The starting design was a 125-residue nanobody, modelled against the strands and neighbouring loops of a pentapeptide repeat-containing protein from Enterobacteriaceae.

Target sequence: MLTPQVIREATSFAFNNAILKNEKIIAYNLIGTSIINKCNLNNCLIDTYRDHGSHSRIEVLNGKVVNSLFKIDGDLLLFENFIESSVLNSKGKLHIKNGVLQDSFIRLNSGISLQLDGVESRSIDIDNTGERLSEFSIKGLLVDCVLRGLVTFSGIVNAIIYSSVLRSCFFENTSFESTVINKCNLQRVVFMNCNLKNITFSHCNIVERPLVLEGCDVTGAHFLNIPKGAINFINCYGAEKVHFIK

Starting nanobody: QVQLVESGGGSVQAGGSLRLSCAASGNTDSIKIVGWFRQGPGKEREGVASIRAETDRTYYTDSVKGRFTISQDNAKNTIYLQMNSLKPEDTAMYFCAGRLKYGRGPLEPEKYDYWGRGTQVTVSS

Here is the predicted structure of the unmutated complex.
């Protein structure tokens, strides 16, 4: 049985080329950037929730993260990793770029930014219980994901979202240009003042309420196997020429 | 090894309340999700409620939402199931279970690794 590592009175930490198994790293008063590089984490806890409003950043690079929990009171950046069966919670910016993210959970309890850039995302549950996101970006492929409670006031989505669930989401002033939403379950979803040019909704199940598109540019949008009554267009550009195809 | 011991079962009339406890001992740091399951006469074991350790994320089967509450006391290594507004259909053997990996299916019994012996709950009309 391994004793937790407690980091006190340090401005940062670093691990390189390490195998960390069953480690609990509890850090206080981090300032600046800490790095976990080329490491193999299994059943680890990284906990920085004890900061007093200090801004810190944890970078996880080029590694493998399995069955681990990140509780970060700051920014969390994960580049080029294989991430599986893990829980990622950041009160700051959460940015995942490239690599693989599967069977994992993202919890945005007080987070301000979510960016998923080119990461292969499969079976990911994203749960936002906090306020609106000031930065929001999803680029690439999401398969079998659940996106719950996302509230955005800006952002860019250029993605294929396949066999997924969007629930209680409110997107404002956010671009979904050329995004494909295929075989998804949509429940209580609103797009307001969004760029939806060339968006495709295909074989989606829209439940409980119509999908609301208000003040959006829907030029070139396609709705494949979507009943017209399932979409509520309010003051949209290009709505007269949208394609409803069976 | 992990041991899970349930307590708090018993008989109660419909509309009543019971609180079940699950005391965990052994290598409890390895448990990522703790769940309550039940098995009625002639029925398969079904998920009732679960909680993800260290995050307090909870899950409930539809038939108990609004009536049952799962909670945890990390200082006592104990998981509770508060059962209110009990119905005769809630009669079952109730089991506490622990799961070693984060993941989906928080109410699927086949994904759980450690099981308690169960405590009987009987709700009469």
């Amino acid at each position: 049985m391994l004793t937790p590592q407690v980091i006190r009175e340090a401005t940062s930490f670093a691990f390189n080329n390490a195998i960390l198994k069953n480690e609990k790293i509890i850090a206080y008063n981090l300032i600046g950037t800490s790095i976990i590089n080329k490491c193999n984490l299994n059943n680890c806890l990284i906990d920085t929730y004890r900061d007093h409003g200090s801004h810190s950043r944890i970078e996880v690079l080029n590694g493998k993260v399995v069955n681990s929990l990140f509780k970060i009171d700051g920014d969390l950046l994960l580049f080029e990793n294989f991430i599986e069966s893990s829980v990622l919670n950041s009160k700051g910016k959460l940015h995942i770029k490239n690599g693989v993210l599967q069977d994992s959970f993202i919890r945005l309890n007080s987070g301000i930014s979510l960016q998923l850039d080119g990461v292969e995302s499969r079976s990911i549950d994203i749960d936002n219980t906090g306020e609106r996101l000031s930065e929001f970006s999803i680029k690439g492929l999401l398969v079998d994901c659940v996106l719950r409670g996302l509230v955005t006031f800006s952002g860019i989505v250029n993605a294929i979202i396949y066999s997924s669930v969007l629930r209680s989401c409110f997107f404002e002033n956010t671009s979904f240009e050329s995004t494909v939403i295929n075989k998804c379950n949509l429940q209580r979803v609103v797009f307001m003042n969004c760029n939806l040019k060339n968006i495709t909704f295909s074989h989606c199940n829209i439940v409980e309420r119509p999908l609301v598109l208000e003040g959006c540019d829907v030029t070139g949008a396609h709705f494949l196997n979507i009943p017209k009554g399932a979409i509520n267009f309010i003051n949209c550009y290009g709505a007269e020429k949208v394609h409803f195809i069976k | 090894q992990v041991q899970l011991v349930e307590s708090g079962g018993g008989s109660v009339q419909a509309g009543g309340s019971l609180r079940l406890s699950c005391a965990a001992s052994g290598n409890t740091d390895s448990i990522k999700i703790v769940g309550w399951f039940r098995q009625g006469p002639g029925k398969e074991r079904e998920g009732v409620a679960s909680i993800r350790a260290e995050t307090d994320r909870t899950y409930y089967t539809d038939s108990v939402k609004g009536r049952f509450t799962i909670s945890q006391d990390n200082a006592k290594n104990t998981i509770y199931l508060q059962m209110n507004s009990l119905k005769p259909e809630d009669t079952a053997m109730y089991f506490c279970a622990g799961r070693l990996k984060y993941g989906r299916g928080p109410l699927e019994p086949e994904k759980y690794d450690y099981w308690g012996r169960g405590t009987q709950v009987t709700v009469s009309s």

All structures and effects of sequence changes here were inferred from computer predictions, with nothing measured. Numbering runs sequentially along each chain, without an antibody scheme.

In CDR3, Y102 lay against target N67, L69, S85 and V87, while R104 formed salt bridges with target D125 and D144. CDR2 covered target L69 and F105, and its R57 paired with target D127, close to the like charge of target R148. From CDR1, D29 and K32 reached target K24 and N43, respectively. This design was the first baseline, the running best against which a trial was judged.

## Trial 1: R52F+L100Q+Y102Q

R52F+L100Q+Y102Q was predicted to impair binding severely. Originally, R52 touched target F105, and the backbones of L100 and Y102 hydrogen-bonded to target N67. The variant could not be placed reliably, leaving no new contacts to inspect and no single swap to blame.

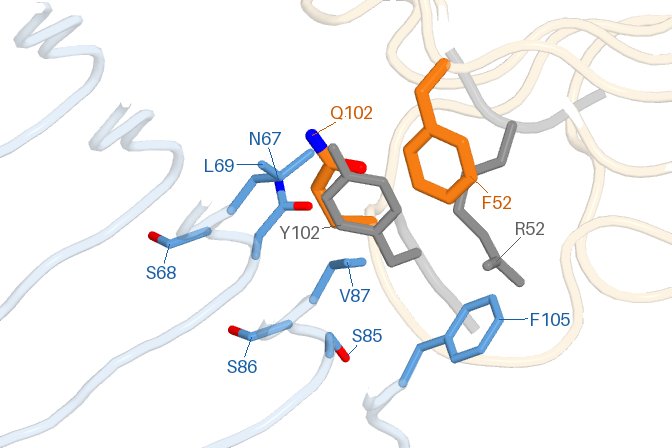
Y102Q and R52F near target N67, L69, V87 and F105, with old side chains gray, new ones orange and target residues blue. Here and below, any dashes link polar atoms that lie close in one sampled model; some don't hold up in repeat predictions, and the text doesn't count them.

## Trial 2: R57I+G103V+R104H

With R57I+G103V+R104H, predicted affinity fell sharply. The swaps removed the arginines that paired with target D125, D127 and D144, and put a branched side chain where glycine had grazed target F105. Lost charge pairing or crowding could have been responsible, but the model settled on no dependable complex.

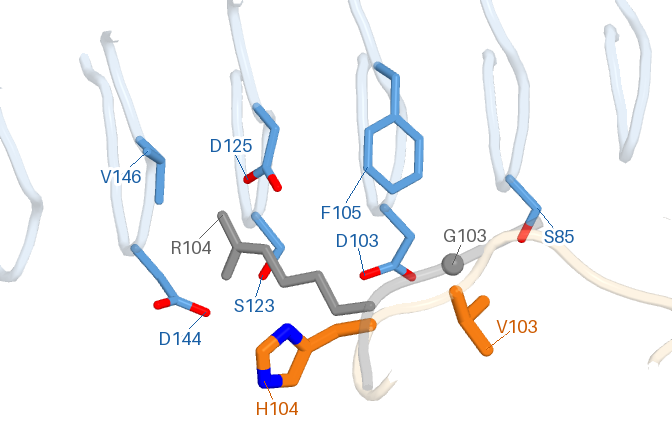
R104H and G103V, laid onto the earlier design's pose, beside target F105, S123, D125 and D144.

## Trial 3: R104S

R104S alone was far less likely to bind, by the model. Serine is short and neutral, so it could not replace the salt bridges to target D125 and D144. No convincing placement emerged, suggesting that the starting pose relied on this arginine.

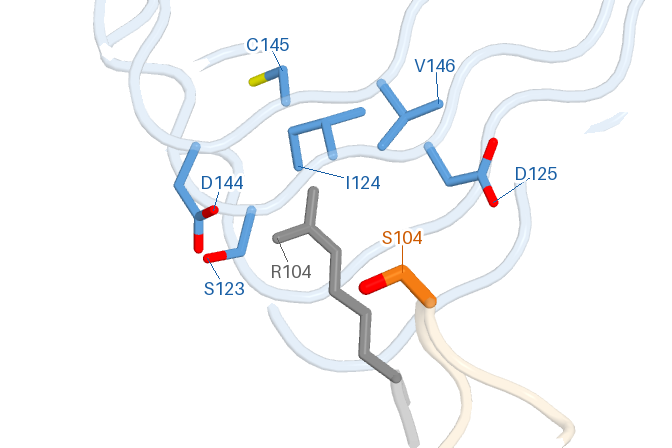
R104S beside target S123, D125, D144 and V146.

## Trial 4: K101Q

K101Q underperformed badly in silico. The lysine had rested against target N67 without a salt bridge, and the glutamine variant's position was uncertain. That modest contact did not explain so large a loss.

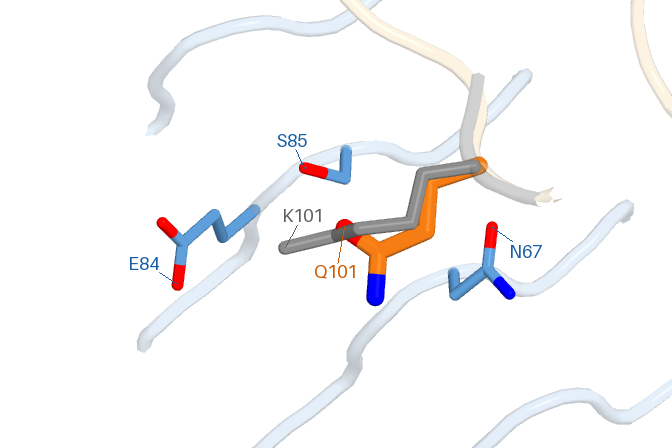
K101Q near target N67, E84 and S85.

## Trial 5: R57E

R57E was predicted to boost binding greatly and became the baseline. The arginine's salt bridge to target D127 gave way to a glutamate hydrogen bond with target N89, and the nanobody shifted. R52, T55 and Y59 gained contact with target V87, K71 and F105, respectively, while D29 lost target K24 and both K32 and L100 lost interactions with target N67. Removing a positive charge from beside target R148 may have allowed a better overall fit.

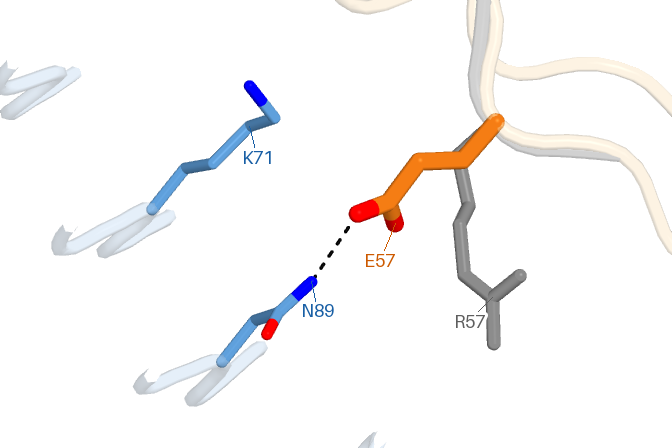
R57E with target K71 and N89, the old binder laid onto the new pose.

## Trial 6: Y59A+G103T+G105S

Predicted affinity dropped steeply with Y59A+G103T+G105S. Alanine removed the ring that lay against target F105 and R107. G103 had skimmed the target surface, and the G105 backbone had hydrogen-bonded to target D125, so added side chains might have disturbed the loop. Without a trustworthy structure or single swaps, these causes could not be separated.

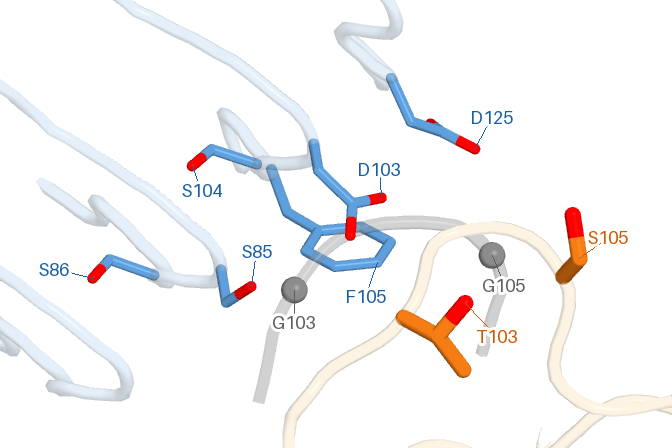
G103T and G105S near target S85, D103, F105 and D125.

## Trial 7: T55V

T55V left predicted binding essentially unchanged and was not kept. Valine, similar in shape to threonine, touched the same target residues, L69 and K71, with some contacts rearranging elsewhere. The hydroxyl appeared dispensable.

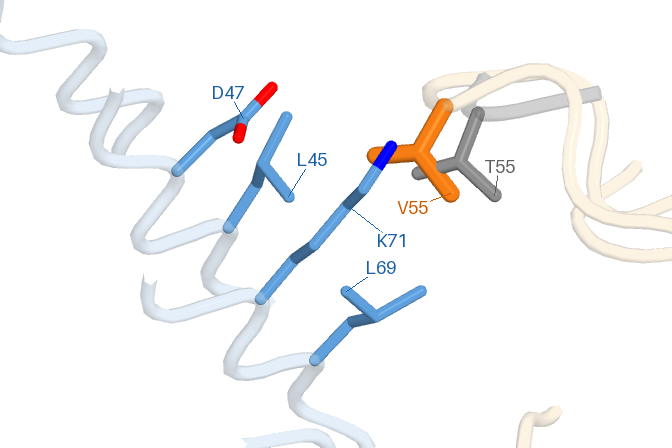
T55V among target L45, D47, L69 and K71.

## Trial 8: R104F

R104F was predicted to diminish binding greatly. Phenylalanine kept the backbone pairing with target D103 and reached target I124 and V146, but lost the salt bridges to target D125 and D144 and the hydrogen bonds to the backbone of target S123 and D144. Nonpolar contact was apparently poor compensation in this acidic patch.

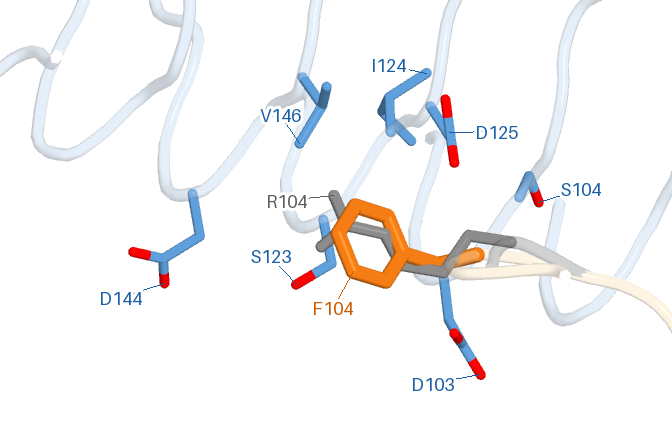
R104F among target D103, I124, D125, D144 and V146.

## Trial 9: Y102N+G103S+R104Y

By the model, Y102N+G103S+R104Y was much less likely to bind. It removed the ring spanning target N67 to L69, S86 and V87, enlarged a glycine near the surface, and gave up the arginine's charge. The result echoed R104F, although no credible complex showed which swap mattered.

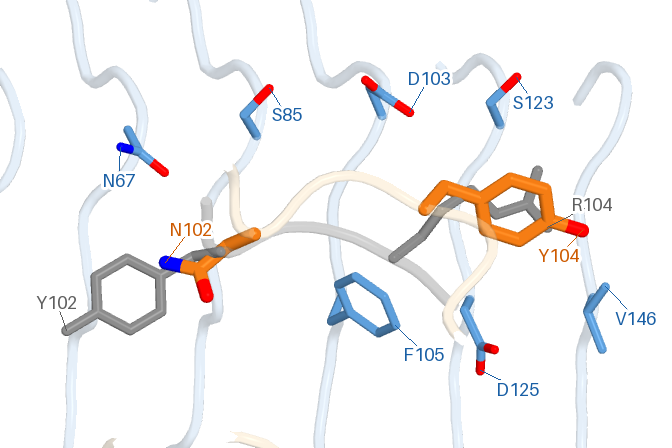
R104Y and Y102N near target N67, S85, D103 and D125.

## Trial 10: R52F+T55V+R104S

R52F+T55V+R104S outperformed the baseline in silico, and all three swaps were carried forward. Where R52 had touched target V87, F52 covered both V87 and F105, a hydrophobic pair suited to its ring. V55 kept its contacts and added a backbone hydrogen bond to target K71, which now also formed a salt bridge with E57.

Binder S104 lost the arginine's salt bridges but retained hydrogen bonds to the backbone of target D103 and S123 and bonded further with D103. The same swap had been very damaging in trial 3, so its effect evidently depended on context, perhaps the shifted pose or the accompanying swaps.

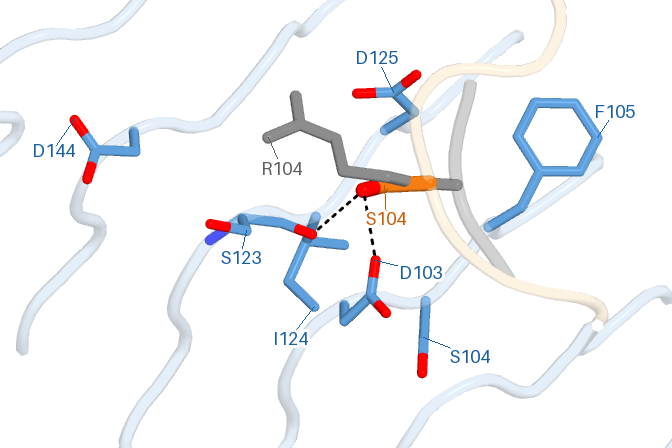
R104S beside target D103, S123, D125 and D144.

## Trial 11: D56E+E57Y+E110K

Predicted affinity rose with D56E+E57Y+E110K, which became the baseline. Y57 gave up the glutamate's salt bridge to target K71 and hydrogen bond to target N109, but kept the bond to N89 and spread across target K71, V87, N89 and R107. Tyrosine suits such mixed surfaces, offering both a flat ring and a hydroxyl. Binder positions 56 and 110 had no stable target contact before or after, making E57Y the likeliest contributor, though it was not tested alone.

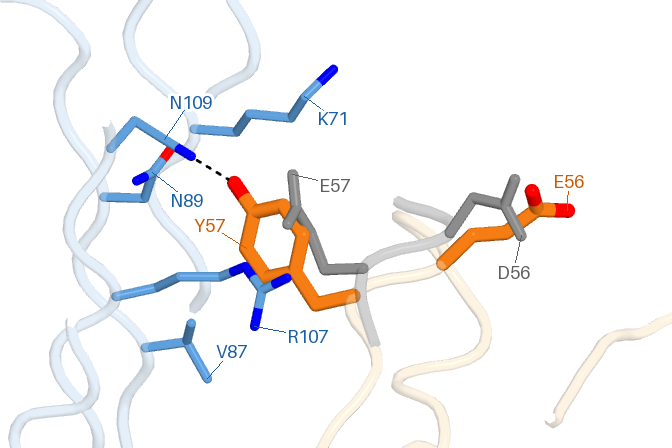
E57Y and D56E with target K71, V87, N89, R107 and N109.

## Trial 12: Y57R

Y57R was predicted to impair binding heavily. Arginine left the tyrosine's site around target N89 and recovered its salt bridge with target D127. The nanobody moved, separating K32 from target N43, F52 from target V87 and E54 from target K24. As in the starting design, this salt bridge seemed to come with a less favorable pose.

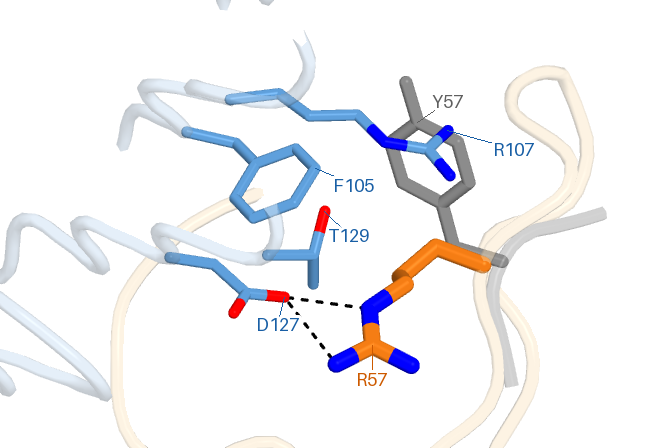
Y57R with target F105, R107 and D127, the old binder laid onto the new pose.

## Trial 13: S104G

The binder swap S104G underperformed in silico. Serine's hydrogen bonds with target D103 and S123 disappeared, including those made through its backbone, and glycine only brushed the surface. The small polar side chain probably helped hold the loop in place.

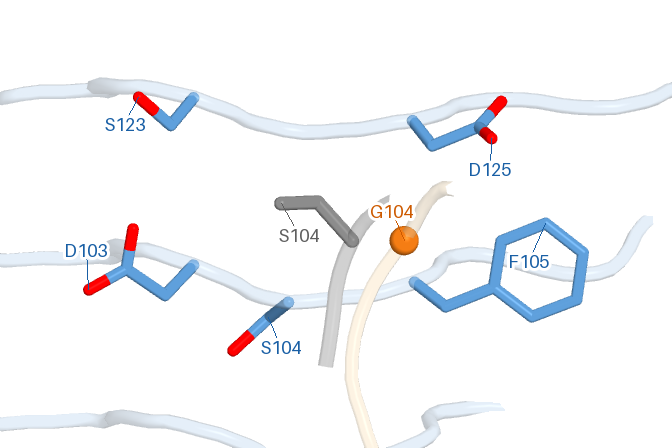
Binder S104G near target D103, F105, S123 and D125.

## Trial 14: K32P

K32P made the nanobody less likely to bind, by the model. Proline lost the lysine's hydrogen bond to target N43 and found no lasting partner. Binder S104 and K111 also lost polar interactions with target D103, hinting that the disturbance spread from CDR1 to CDR3.

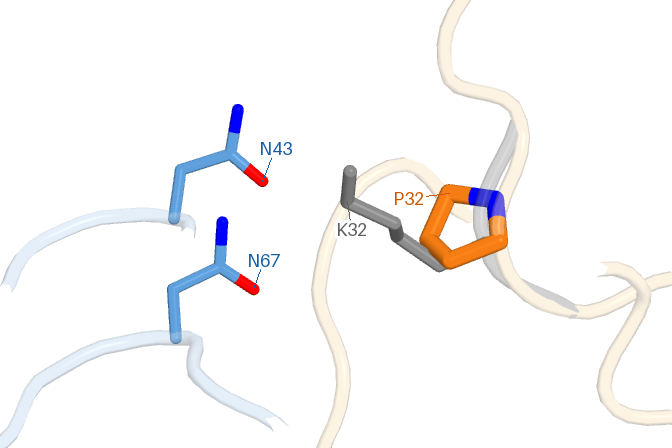
K32P beside target N43 and N67.

## Trial 15: L100E+S104D+G105S

L100E+S104D+G105S was predicted to diminish binding. Position 100 remained at the edge of target N67, and S105 kept the backbone hydrogen bond to target D125. The clearest change was at D104, which replaced serine's hydrogen bonds with a negative charge beside target D103. Repulsion was a plausible cause, though T58 and Y60 also lost backbone bonds to target R107 and R148.

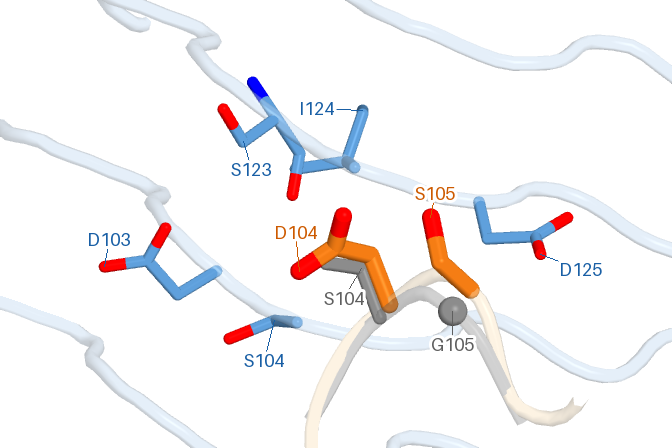
Binder S104D and G105S near target D103, S123, I124 and D125.

## Trial 16: Y102D

Predicted affinity held about level with Y102D, and the baseline stayed. Aspartate preserved the backbone hydrogen bond to target N67 and the contact with target V87, while shedding the ring's wider coverage. In this background, the aromatic side chain apparently mattered less than its footprint suggested.

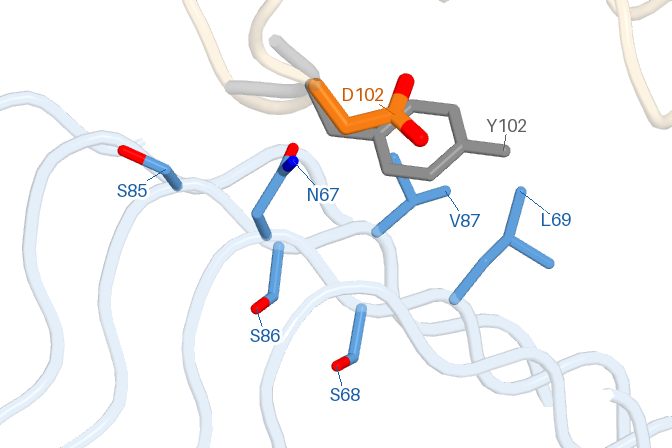
Y102D among target N67, L69, S86 and V87.

## Trial 17: Y59D+G103Y+G105Y

Y59D+G103Y+G105Y underperformed by a wide margin in silico. Y59 had rested against target F105, D127 and R148. Aspartate instead formed salt bridges with target R107 and R148, but sat near the negative charges of target D125 and D127. The new tyrosines found contacts around target S85, D103 and S123, yet binder position 105 lost its backbone bond to target D125. Repulsion, lost ring contact and loop distortion could each have contributed.

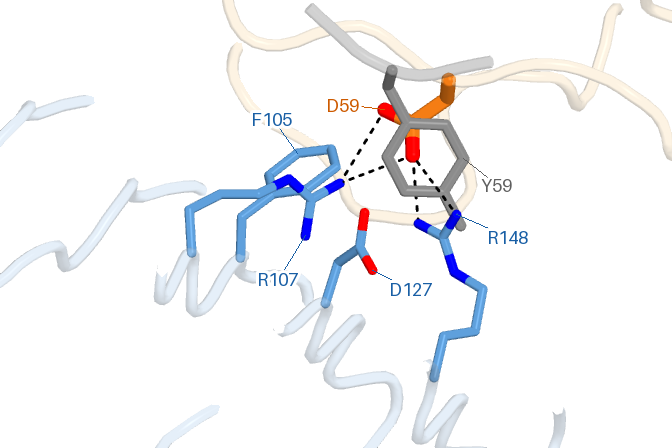
Y59D among target F105, R107, D127 and R148.

## What the predictions favored

The best design came from trial 11. It carried R52F+T55V+D56E+E57Y+R104S+E110K, had a confidently modelled interface, and was predicted to bind far better than the start.

Final nanobody: QVQLVESGGGSVQAGGSLRLSCAASGNTDSIKIVGWFRQGPGKEREGVASIFAEVEYTYYTDSVKGRFTISQDNAKNTIYLQMNSLKPEDTAMYFCAGRLKYGSGPLEPKKYDYWGRGTQVTVSS

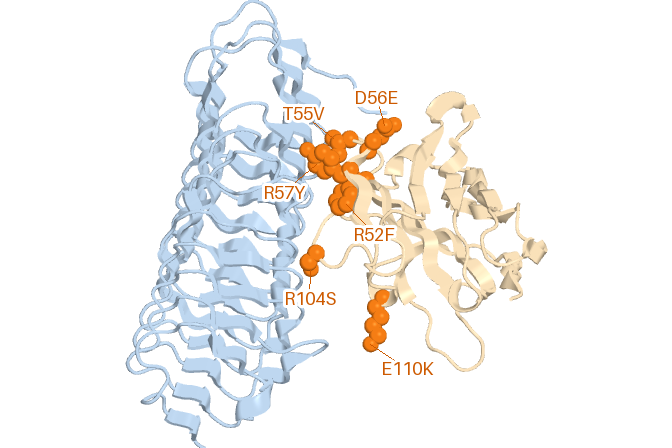
The final complex, with the target pale blue, the binder pale orange and side chains that differ from the start as orange spheres.

The predictions favored an aromatic CDR2, with F52, Y57 and Y59 covering the target's strands around V87, N89, F105 and R107. Either valine or threonine at 55 suited target L69 and K71. Polar contacts surrounded this core: K32 with target N43, E54 with target K24, framework D62 with target R148 and R188, and K111 with target D103.

In CDR3, they favored backbone hydrogen bonds to target N67, D103 and D125, and a side-chain hydrogen-bond donor at 104: arginine initially, serine once CDR2 had changed. Position 102 accepted tyrosine or aspartate in the final background. Keeping K101 looked prudent, as did keeping G103 and G105, although those glycines were only changed alongside other swaps.

The choices to avoid, by the model, were arginine at 57, proline at 32, and phenylalanine, glycine or probably aspartate at 104.